The starting design is a nanobody that sits against a cytidine deaminase from Clostridia, possibly one domain of that enzyme. Its CDR3 loop lies across a strand and the neighboring helices, while CDR2 rests near the target's N-terminus. All structures here are computed, and every verdict on binding is a prediction drawn from them, not a measurement.

Target sequence: MQFPVEKLINTARASRERAYAPYSGFRVGAAILTSEGRLYTGCNIENASYGLTVCAERVALFKAVSNGERQFAALVVISDSEDYCTPCGACRQVLAEFGSEIKVYMCNHRGEYIVKTLAELLPLSFKLKGGEAGKIEDSPRPNPVRVVEPVDR

Starting nanobody: QVQLQESGGGLVQAGGSLRLSCAASGRTSGLNRMGWFRQAPGKEREFVATVSRLIGFTVYADFVKGRFTLSRDNAKNMVYLQMNSLKPEDTAVYYCGADRSLDMDYRADDFNYWGQGTQVTVSS

Folding the sequences together gives this model.
């Protein structure tokens, strides 16, 4: 599947314009591309209780996952800032659940970008049970039994 | 409200061509996805092609690859489906659908607005 990055960026920019950001005024748009070529968008949605705010990239991801998607090729994030828009640590962890090879395009308001894989953005990410999260596989595989070792001080 | 009106259907022999048109009217501000779905008697409605009008991003179903071309005229709020090399299995009612979504997930039940459909019949 071809991957027209410029169109993905323009889609994320269009999504940014729909942001609900009355408290900060800071608008972010996101577009996530599945490995099969489907596209889902999100924008940040602020709440007066700041801990309930949902970022653009998580809105896009949650919409995709709720529609049955599990495999992702790329994510674009763009804000109205002159600086490159980077996902926060929480969003990096949420995305990493679905794969380390996801390409993240971090755009400034003009659509210029830095690209990194999620593995590059979140090295040594937290994981449970050692499997590759986010893959849809056939019937259960045997899980290894592990004893979690104490961390030395 | 948004109203969608299809035109251009008809009877054509196999190998022939037709051009379908869909005109959007009413509150068209912000409309983005416009596309074509079809339904043959006794079958489920299936995706044919969709364009993002604001971005120009077009997606086609695999079965129409190379034979159909979707285009747009945003000034007139129109989309067109040029159908070439028509086969009897292309016989169906073709529906125009539209909404304000920026997503391209190709599900028929996602559109907010639908036209009444135009019949395409391809004779052998």
């Amino acid at each position: 599947m071809q991957f027209p990055v410029e169109k993905l960026i323009n889609t994320a920019r269009a999504s940014r314009e729909r942001a609900y950001a009355p408290y900060s005024g800071f608008r972010v748009g996101a577009a996530i591309l599945t490995s099969e070529g489907r596209l889902y968008t999100g924008c940040n949605i602020e709440n007066a209780s700041y801990g309930l705010t949902v970022c653009a990239e998580r809105v896009a991801l949650f919409k995709a996952v709720s529609n049955g998607e599990r495999q992702f090729a790329a994510l674009v994030v763009i804000s109205d800032s002159e600086d490159y828009c980077t996902p926060c640590g929480a969003c990096r962890q949420v995305l990493a659940e679905f794969g380390s090879e996801i390409k993240v395009y971090m755009c400034n308001h003009r659509g210029e970008y830095i690209v990194k894989t999620l593995a590059e953005l979140l090295p040594l990410s937290f994981k449970l049970k050692g499997g590759e999260a986010g893959k849809i596989e056939d019937s259960p595989r045997p899980n290894p039994v592990r004893v979690v070792e104490p961390v030395d001080r | 409200q948004v109203q969608l009106q299809e035109s251009g259907g008809g009877l054509v022999q196999a190998g022939g061509s037709l051009r379908l048109s869909c005109a959007a009217s009413g509150r068209t501000s912000g409309l983005n996805r416009m596309g074509w779905f079809r339904q043959a008697p006794g079958k489920e409605r299936e995706f044919v092609a969709t364009v993002s009008r604001l971005i120009g991003f077009t997606v086609y179903a695999d079965f129409v690859k190379g034979r159909f071309t979707l285009s747009r005229d945003n000034a007139k709020n129109m989309v067109y489906l040029q159908m070439n090399s028509l086969k009897p299995e292309d016989t169906a009612v073709y529906y125009c659908g539209a909404d304000r979504s920026l997503d391209m997930d190709y599900r028929a039940d996602d559109f907010n607005y639908w036209g009444q459909g135009t019949q395409v019949t391809v004779s052998s």

Numbering is sequential along each chain, with no antibody scheme. In CDR3, the binder's Asp103 forms a salt bridge with the target's Lys63 and hydrogen bonds with Thr41, and Met104 pairs its backbone with that of the target's Leu39. In CDR2, Ile55 and Phe57 lean on the helix carrying the target's Lys7. Each mutant is built on, and compared with, the parent sequence, meaning the best design up to that point.

The first mutant, L54I, changes a CDR2 leucine that has no steady contact with the target. The mutation is predicted to be harmless but no help, and the parent stays. Ile54 rests against the target's Asn10, while neighboring Ile55 lets go of Lys7, Asn10 and Thr11, so the loop seems only to trade one contact for others.

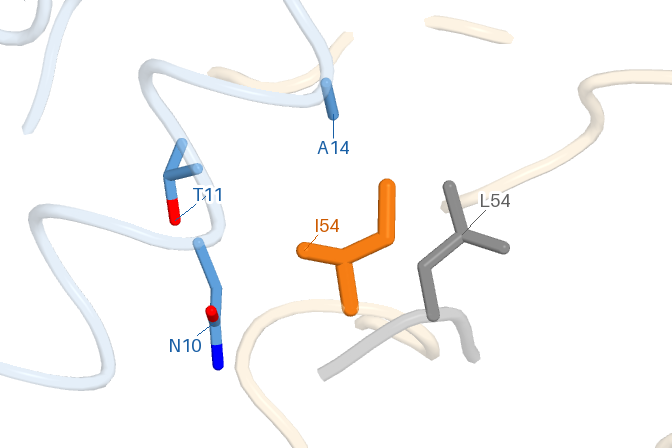
L54I beside the target's Asn10, Thr11 and Ala14, with the old side chain in gray, the new one in orange and target residues in blue. Dashes in these pictures mark polar contacts in a single prediction; the discussion ignores those that don't recur across predictions.

F57V shrinks the CDR2 ring that lies against the target's Pro4, Lys7 and Leu39. The predicted effect is neutral, and the mutation is not kept. Val57 finds no steady partner, but the binder shifts and Ile55 moves from the helix onto the target's Phe3 and Leu39. That hydrophobic contact may make up for the missing ring.

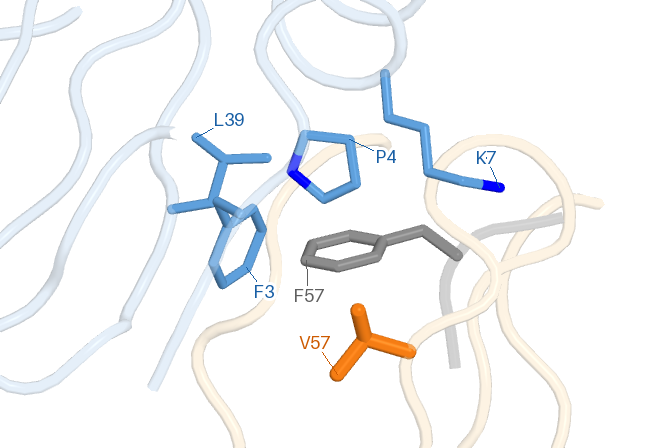
F57V with the target's Phe3, Pro4, Lys7 and Leu39.

In CDR3, R100T replaces an arginine whose backbone hydrogen bonds to the target's Arg18. This mutant is neither a better nor a poorer predicted binder, so the parent is retained. Thr100 makes the same bond, and the binder's Phe57 slides from Pro4 to Phe3 as the pose adjusts. A main-chain bond probably has little need of the arginine side chain.

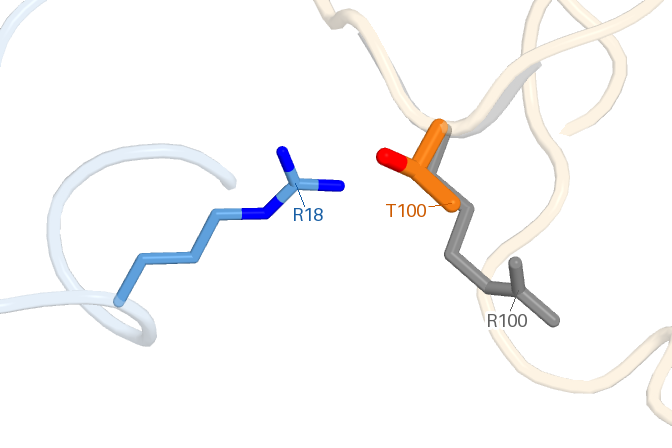
R100T next to the target's Arg18.

D105N removes the charge from a CDR3 aspartate that sits against the target's Tyr40. It is expected to help, and this mutant becomes the parent sequence. Asn105 keeps the contact and adds a hydrogen bond to Tyr40, although the binder shifts and its Ile55, Phe57 and Tyr106 each give up a contact. An amide can both donate and accept hydrogen bonds and is cheaper to bury than a carboxylate, which may explain the gain.

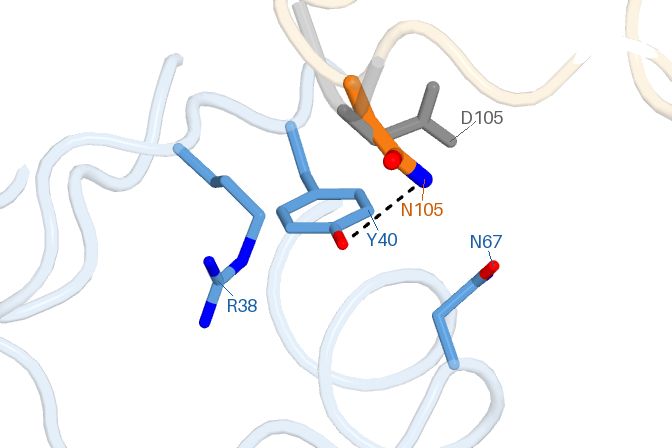
D105N among the target's Arg38, Tyr40 and Asn67.

The next mutant combines F57W, L102E, D103I and R107Y. In the parent, Phe57 touches the target's Lys7, and Leu102 nestles among Ala14, Ser15, Arg18 and Thr41. Asp103 engages Tyr40, Thr41 and Lys63, and Arg107 hydrogen bonds to Asn67. The predicted effect is strongly negative, and the set is dropped. No reliable binding mode emerges. Charging the snug leucine site and stripping Asp103 of its polar bonds are plausible causes, but the four changes cannot be separated.

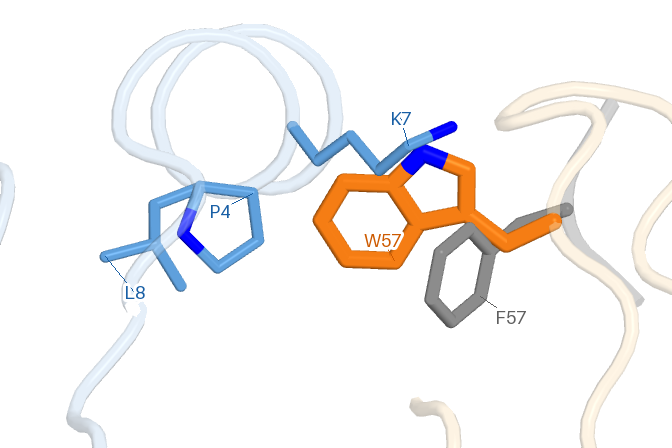
F57W, overlaid on the parent's pose, near the target's Pro4, Lys7 and Leu8.

I55Q puts a polar side chain in place of the CDR2 isoleucine, which now touches only the target's Thr11. Predicted binding is essentially unchanged, and Ile55 stays. The pose moves, and Gln55 also lies against Thr11, suggesting that this modest contact does not require a hydrophobic residue.

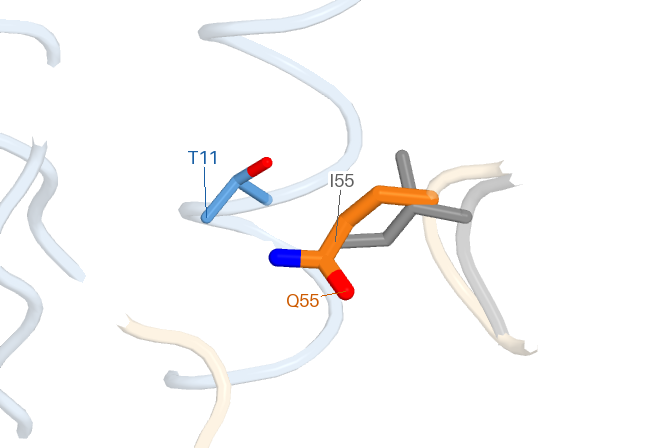
I55Q beside the target's Thr11.

L54N, I55T, G56N and F57Y together make the tip of CDR2 more polar. Beforehand, Leu54 grazes the target's Arg18, Ile55 rests on Thr11, Gly56 brushes Lys7 and Phe57 lies against it. The result is a far poorer predicted binder and is discarded. It cannot be placed on the target with confidence. Losing so much hydrophobic surface along with a flexible glycine may be too much at once, though no single mutation can be blamed.

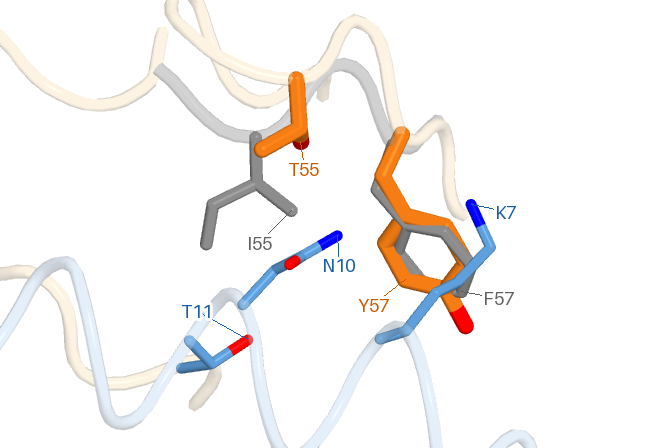
I55T and F57Y, overlaid on the parent's pose, with the target's Lys7, Asn10 and Thr11.

Another mutant carries F57L, S101K, L102Y and M104L. Phe57 contacts the target's Lys7, Ser101 just reaches Arg18, Leu102 fills its site by Ala14, Ser15, Arg18 and Thr41, and Met104 meets Leu39 through both packing and a backbone bond. The combination is predicted to be very harmful, so the parent stands. With no trustworthy pose, the reasons are guesses: tyrosine may be too large for the leucine site, and lysine may be repelled by Arg18.

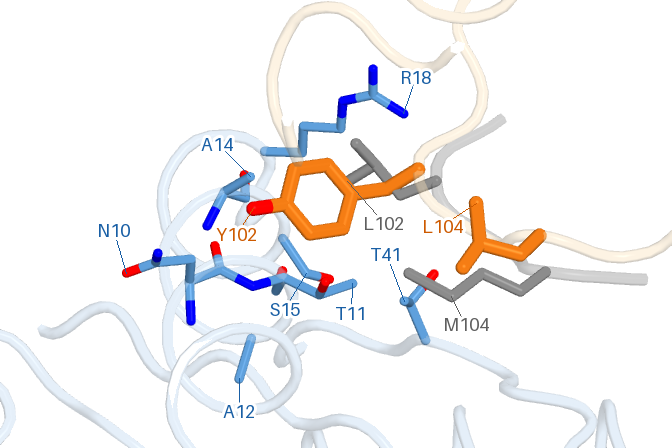
L102Y and M104L, overlaid on the parent's pose, with target residues including Thr11, Ala14, Ser15, Arg18 and Thr41.

L54I and F57V return alongside I55L and F111Y. In the parent, Leu54 is in marginal contact with the target's Arg18, Ile55 touches Thr11, Phe57 touches Lys7, and Phe111 in CDR3 has no steady partner. The predicted effect is positive, and all four mutations pass into the parent sequence. The binder resettles with Leu55 on the target's Phe3, Lys7 and Leu39, and Val57 on Phe3, Lys7, Val147 and Glu149. Ile54 skims the helix, Tyr111 stays clear of the target, and Met104 loses its packing against Leu39.

The binder also picks up a strand near the target's C-terminus: Thr58 pairs backbones with Val148, and Phe47 and Val59 meet Val145. This broader interface likely accounts for the gain. L54I and F57V each made no difference alone in the starting design, and the other two are not tested singly, so the credit belongs to the set.

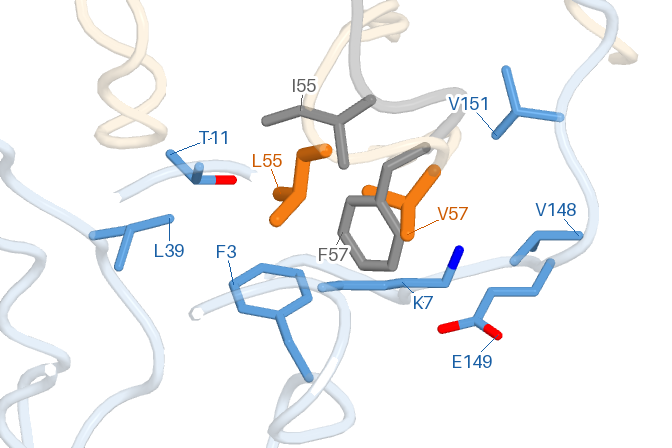
F57V and I55L with target residues including Phe3, Lys7, Leu39, Val148 and Glu149.

V51Y, I54A, S101G and N105E span both loops. Val51 has no steady target contact, Ile54 lightly touches the target's Asn10, Thr11 and Ala14, and Ser101 grazes Arg18. Asn105 lies on Tyr40, with its backbone bonded to Arg141. These mutations are expected to hurt badly and are not carried forward. The model finds no dependable pose. Glu105 restores a negative charge whose removal helped earlier, but a bulky Tyr51 or a looser CDR3 could equally be responsible.

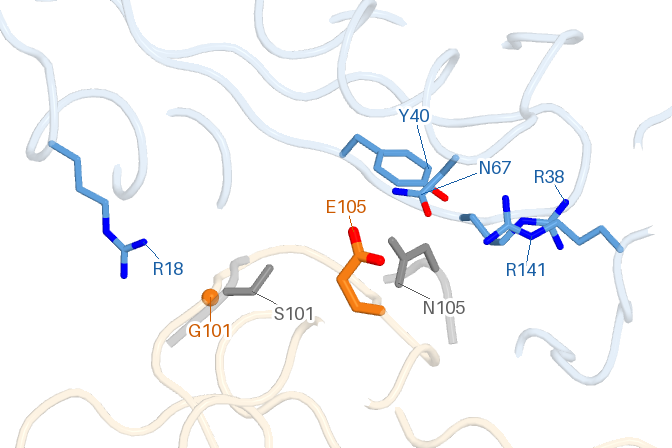
N105E and S101G with the target's Arg18, Arg38, Tyr40, Asn67 and Arg141.

Y106R changes a CDR3 tyrosine that rests against the target's Arg38 and Val145. The mutant is a much poorer predicted binder, and Tyr106 is kept. Arg106 brings a positive charge close to Arg38, and the binder moves. Phe47 leaves Val145 and Val57 leaves Lys7 and Val147, while Ile54 gains contact with Asn10 and Thr11. Charge repulsion and the loss of the ring's packing are the likely causes.

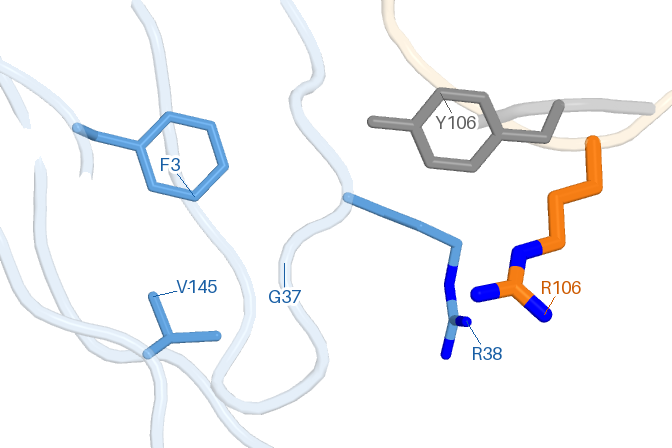
Y106R with the target's Phe3, Gly37, Arg38 and Val145.

I54F, G56L and V57T are tried with the reversion N105D. Ile54 skims the target's Asn10, Thr11 and Ala14, the Gly56 backbone bonds to Lys7, Val57 contacts Phe3, Lys7, Val147 and Glu149, and Asn105 meets Tyr40 and Arg141. The predicted effect is sharply negative, leaving the parent in place. No convincing complex forms. The set crowds CDR2, adds a hydroxyl to a largely hydrophobic contact and undoes an earlier gain, and any of these could contribute.

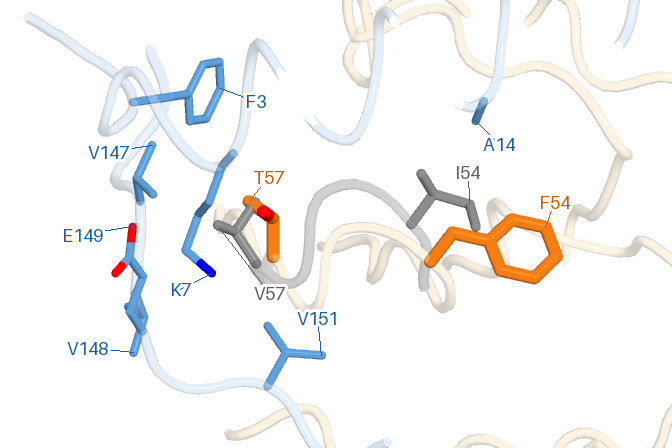
V57T and I54F, overlaid on the parent's pose, with target residues including Phe3, Lys7, Ala14, Val147 and Glu149.

I54Q alone tests the isoleucine that lightly touches the target's Asn10, Thr11 and Ala14. It is predicted to be harmful and is set aside. Gln54 nonetheless hydrogen bonds to the Asn10 backbone and lies against Thr11 and Ala14, and the Leu55 backbone gains a bond to Lys7. The binder's Arg107 moves off the like-charged Arg141. These contacts do not explain the decline, though burying an amide may cost more than its bond repays.

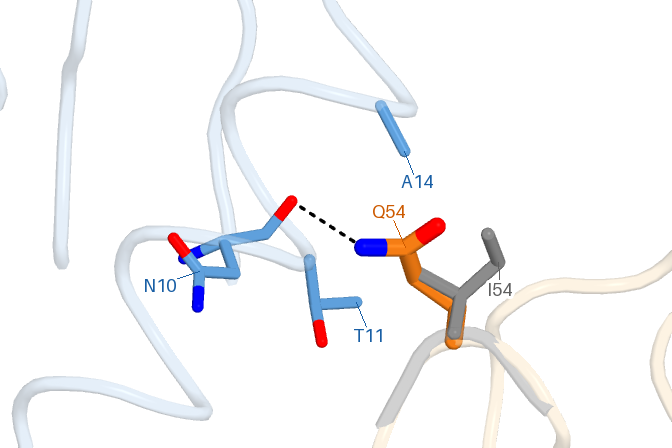
I54Q beside the target's Asn10, Thr11 and Ala14.

L55F enlarges the leucine seated among the target's Phe3, Lys7 and Leu39. The mutation is expected to hurt considerably, so Leu55 remains. Phe55 keeps those partners, reaches Leu8 and bonds to Lys7 through its backbone, and Met104 regains its packing on Leu39. However, the pose shifts, and Phe47, Val57 and Thr58 lose their respective holds on Val145, Val147 and Val148. The larger ring seems to improve its own site at the expense of the strand.

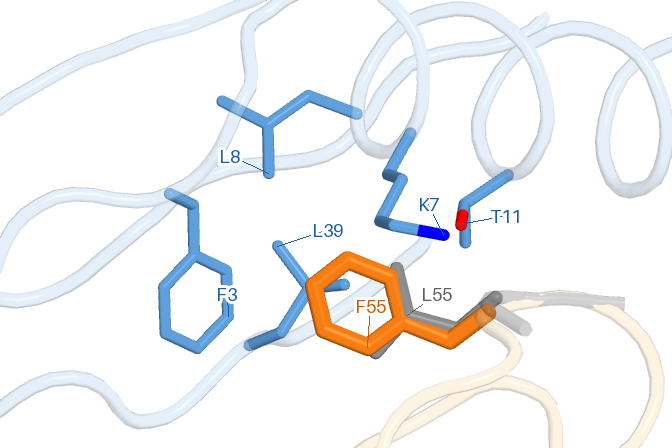
L55F among the target's Phe3, Lys7, Leu8, Thr11 and Leu39.

G56S adds a small side chain to the CDR2 glycine whose backbone bonds to the target's Lys7. It is predicted to be helpful and joins the parent sequence. Ser56 keeps that bond, the Leu55 backbone adds another to Lys7, and Ile54 settles onto Thr11 and Ala14, while Arg107 stops packing against Arg141. Since the serine gains no partner of its own, it may act by steadying the loop against the helix.

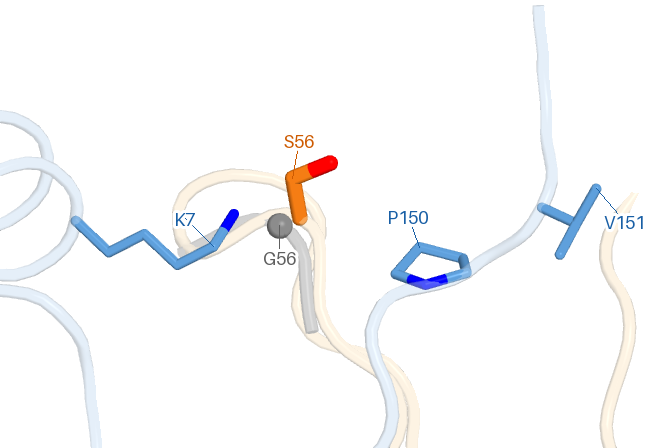
G56S with the target's Lys7, Pro150 and Val151.

This mutant is the best design overall. It carries L54I, I55L, G56S, F57V, D105N and F111Y, has a confidently modeled interface, and is a far better predicted binder than the start.

Final nanobody: QVQLQESGGGLVQAGGSLRLSCAASGRTSGLNRMGWFRQAPGKEREFVATVSRILSVTVYADFVKGRFTLSRDNAKNMVYLQMNSLKPEDTAVYYCGADRSLDMNYRADDYNYWGQGTQVTVSS

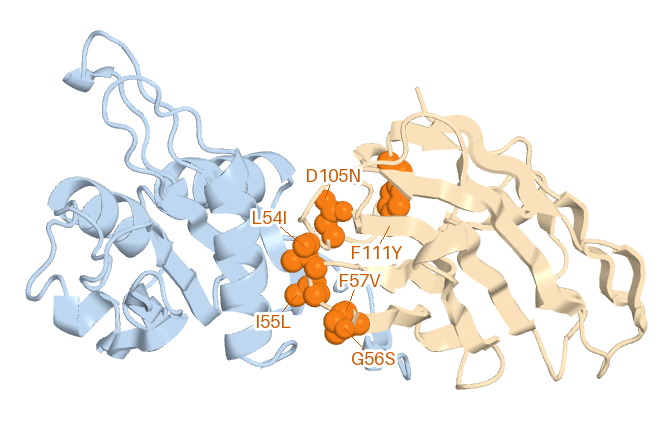
The final complex, with the target in pale blue, the binder in pale orange and side chains that differ from the start as orange spheres.

The predictions favor a binder that keeps its CDR3 anchored while also reaching the target's N-terminal helix and C-terminal strand. In CDR3, that means Leu102 by the target's Ala14, Ser15 and Arg18, Asp103 against Thr41 and Lys63, and the Met104 backbone paired with Leu39. These three change only in combinations, so their individual importance is inferred from their contacts. Position 105 prefers a neutral amide to aspartate beside Tyr40, and position 106 prefers tyrosine to arginine beside Arg38.

In CDR2, the favored pattern is moderately sized aliphatic residues around a small serine: Ile54 on the target's Thr11 and Ala14, Leu55 on Phe3, Lys7 and Leu39, Ser56 bonded to Lys7, and Val57 on Lys7 and Val147. In that arrangement, the backbones of the binder's Thr58, Tyr60 and Asp62 pair with the target's Val148, Arg146 and Pro144, and framework Arg72 forms a salt bridge with Asp152. The predictions argue against a positive charge at 106, glutamine at 54, and bulk at 55 that pulls the binder off the strand.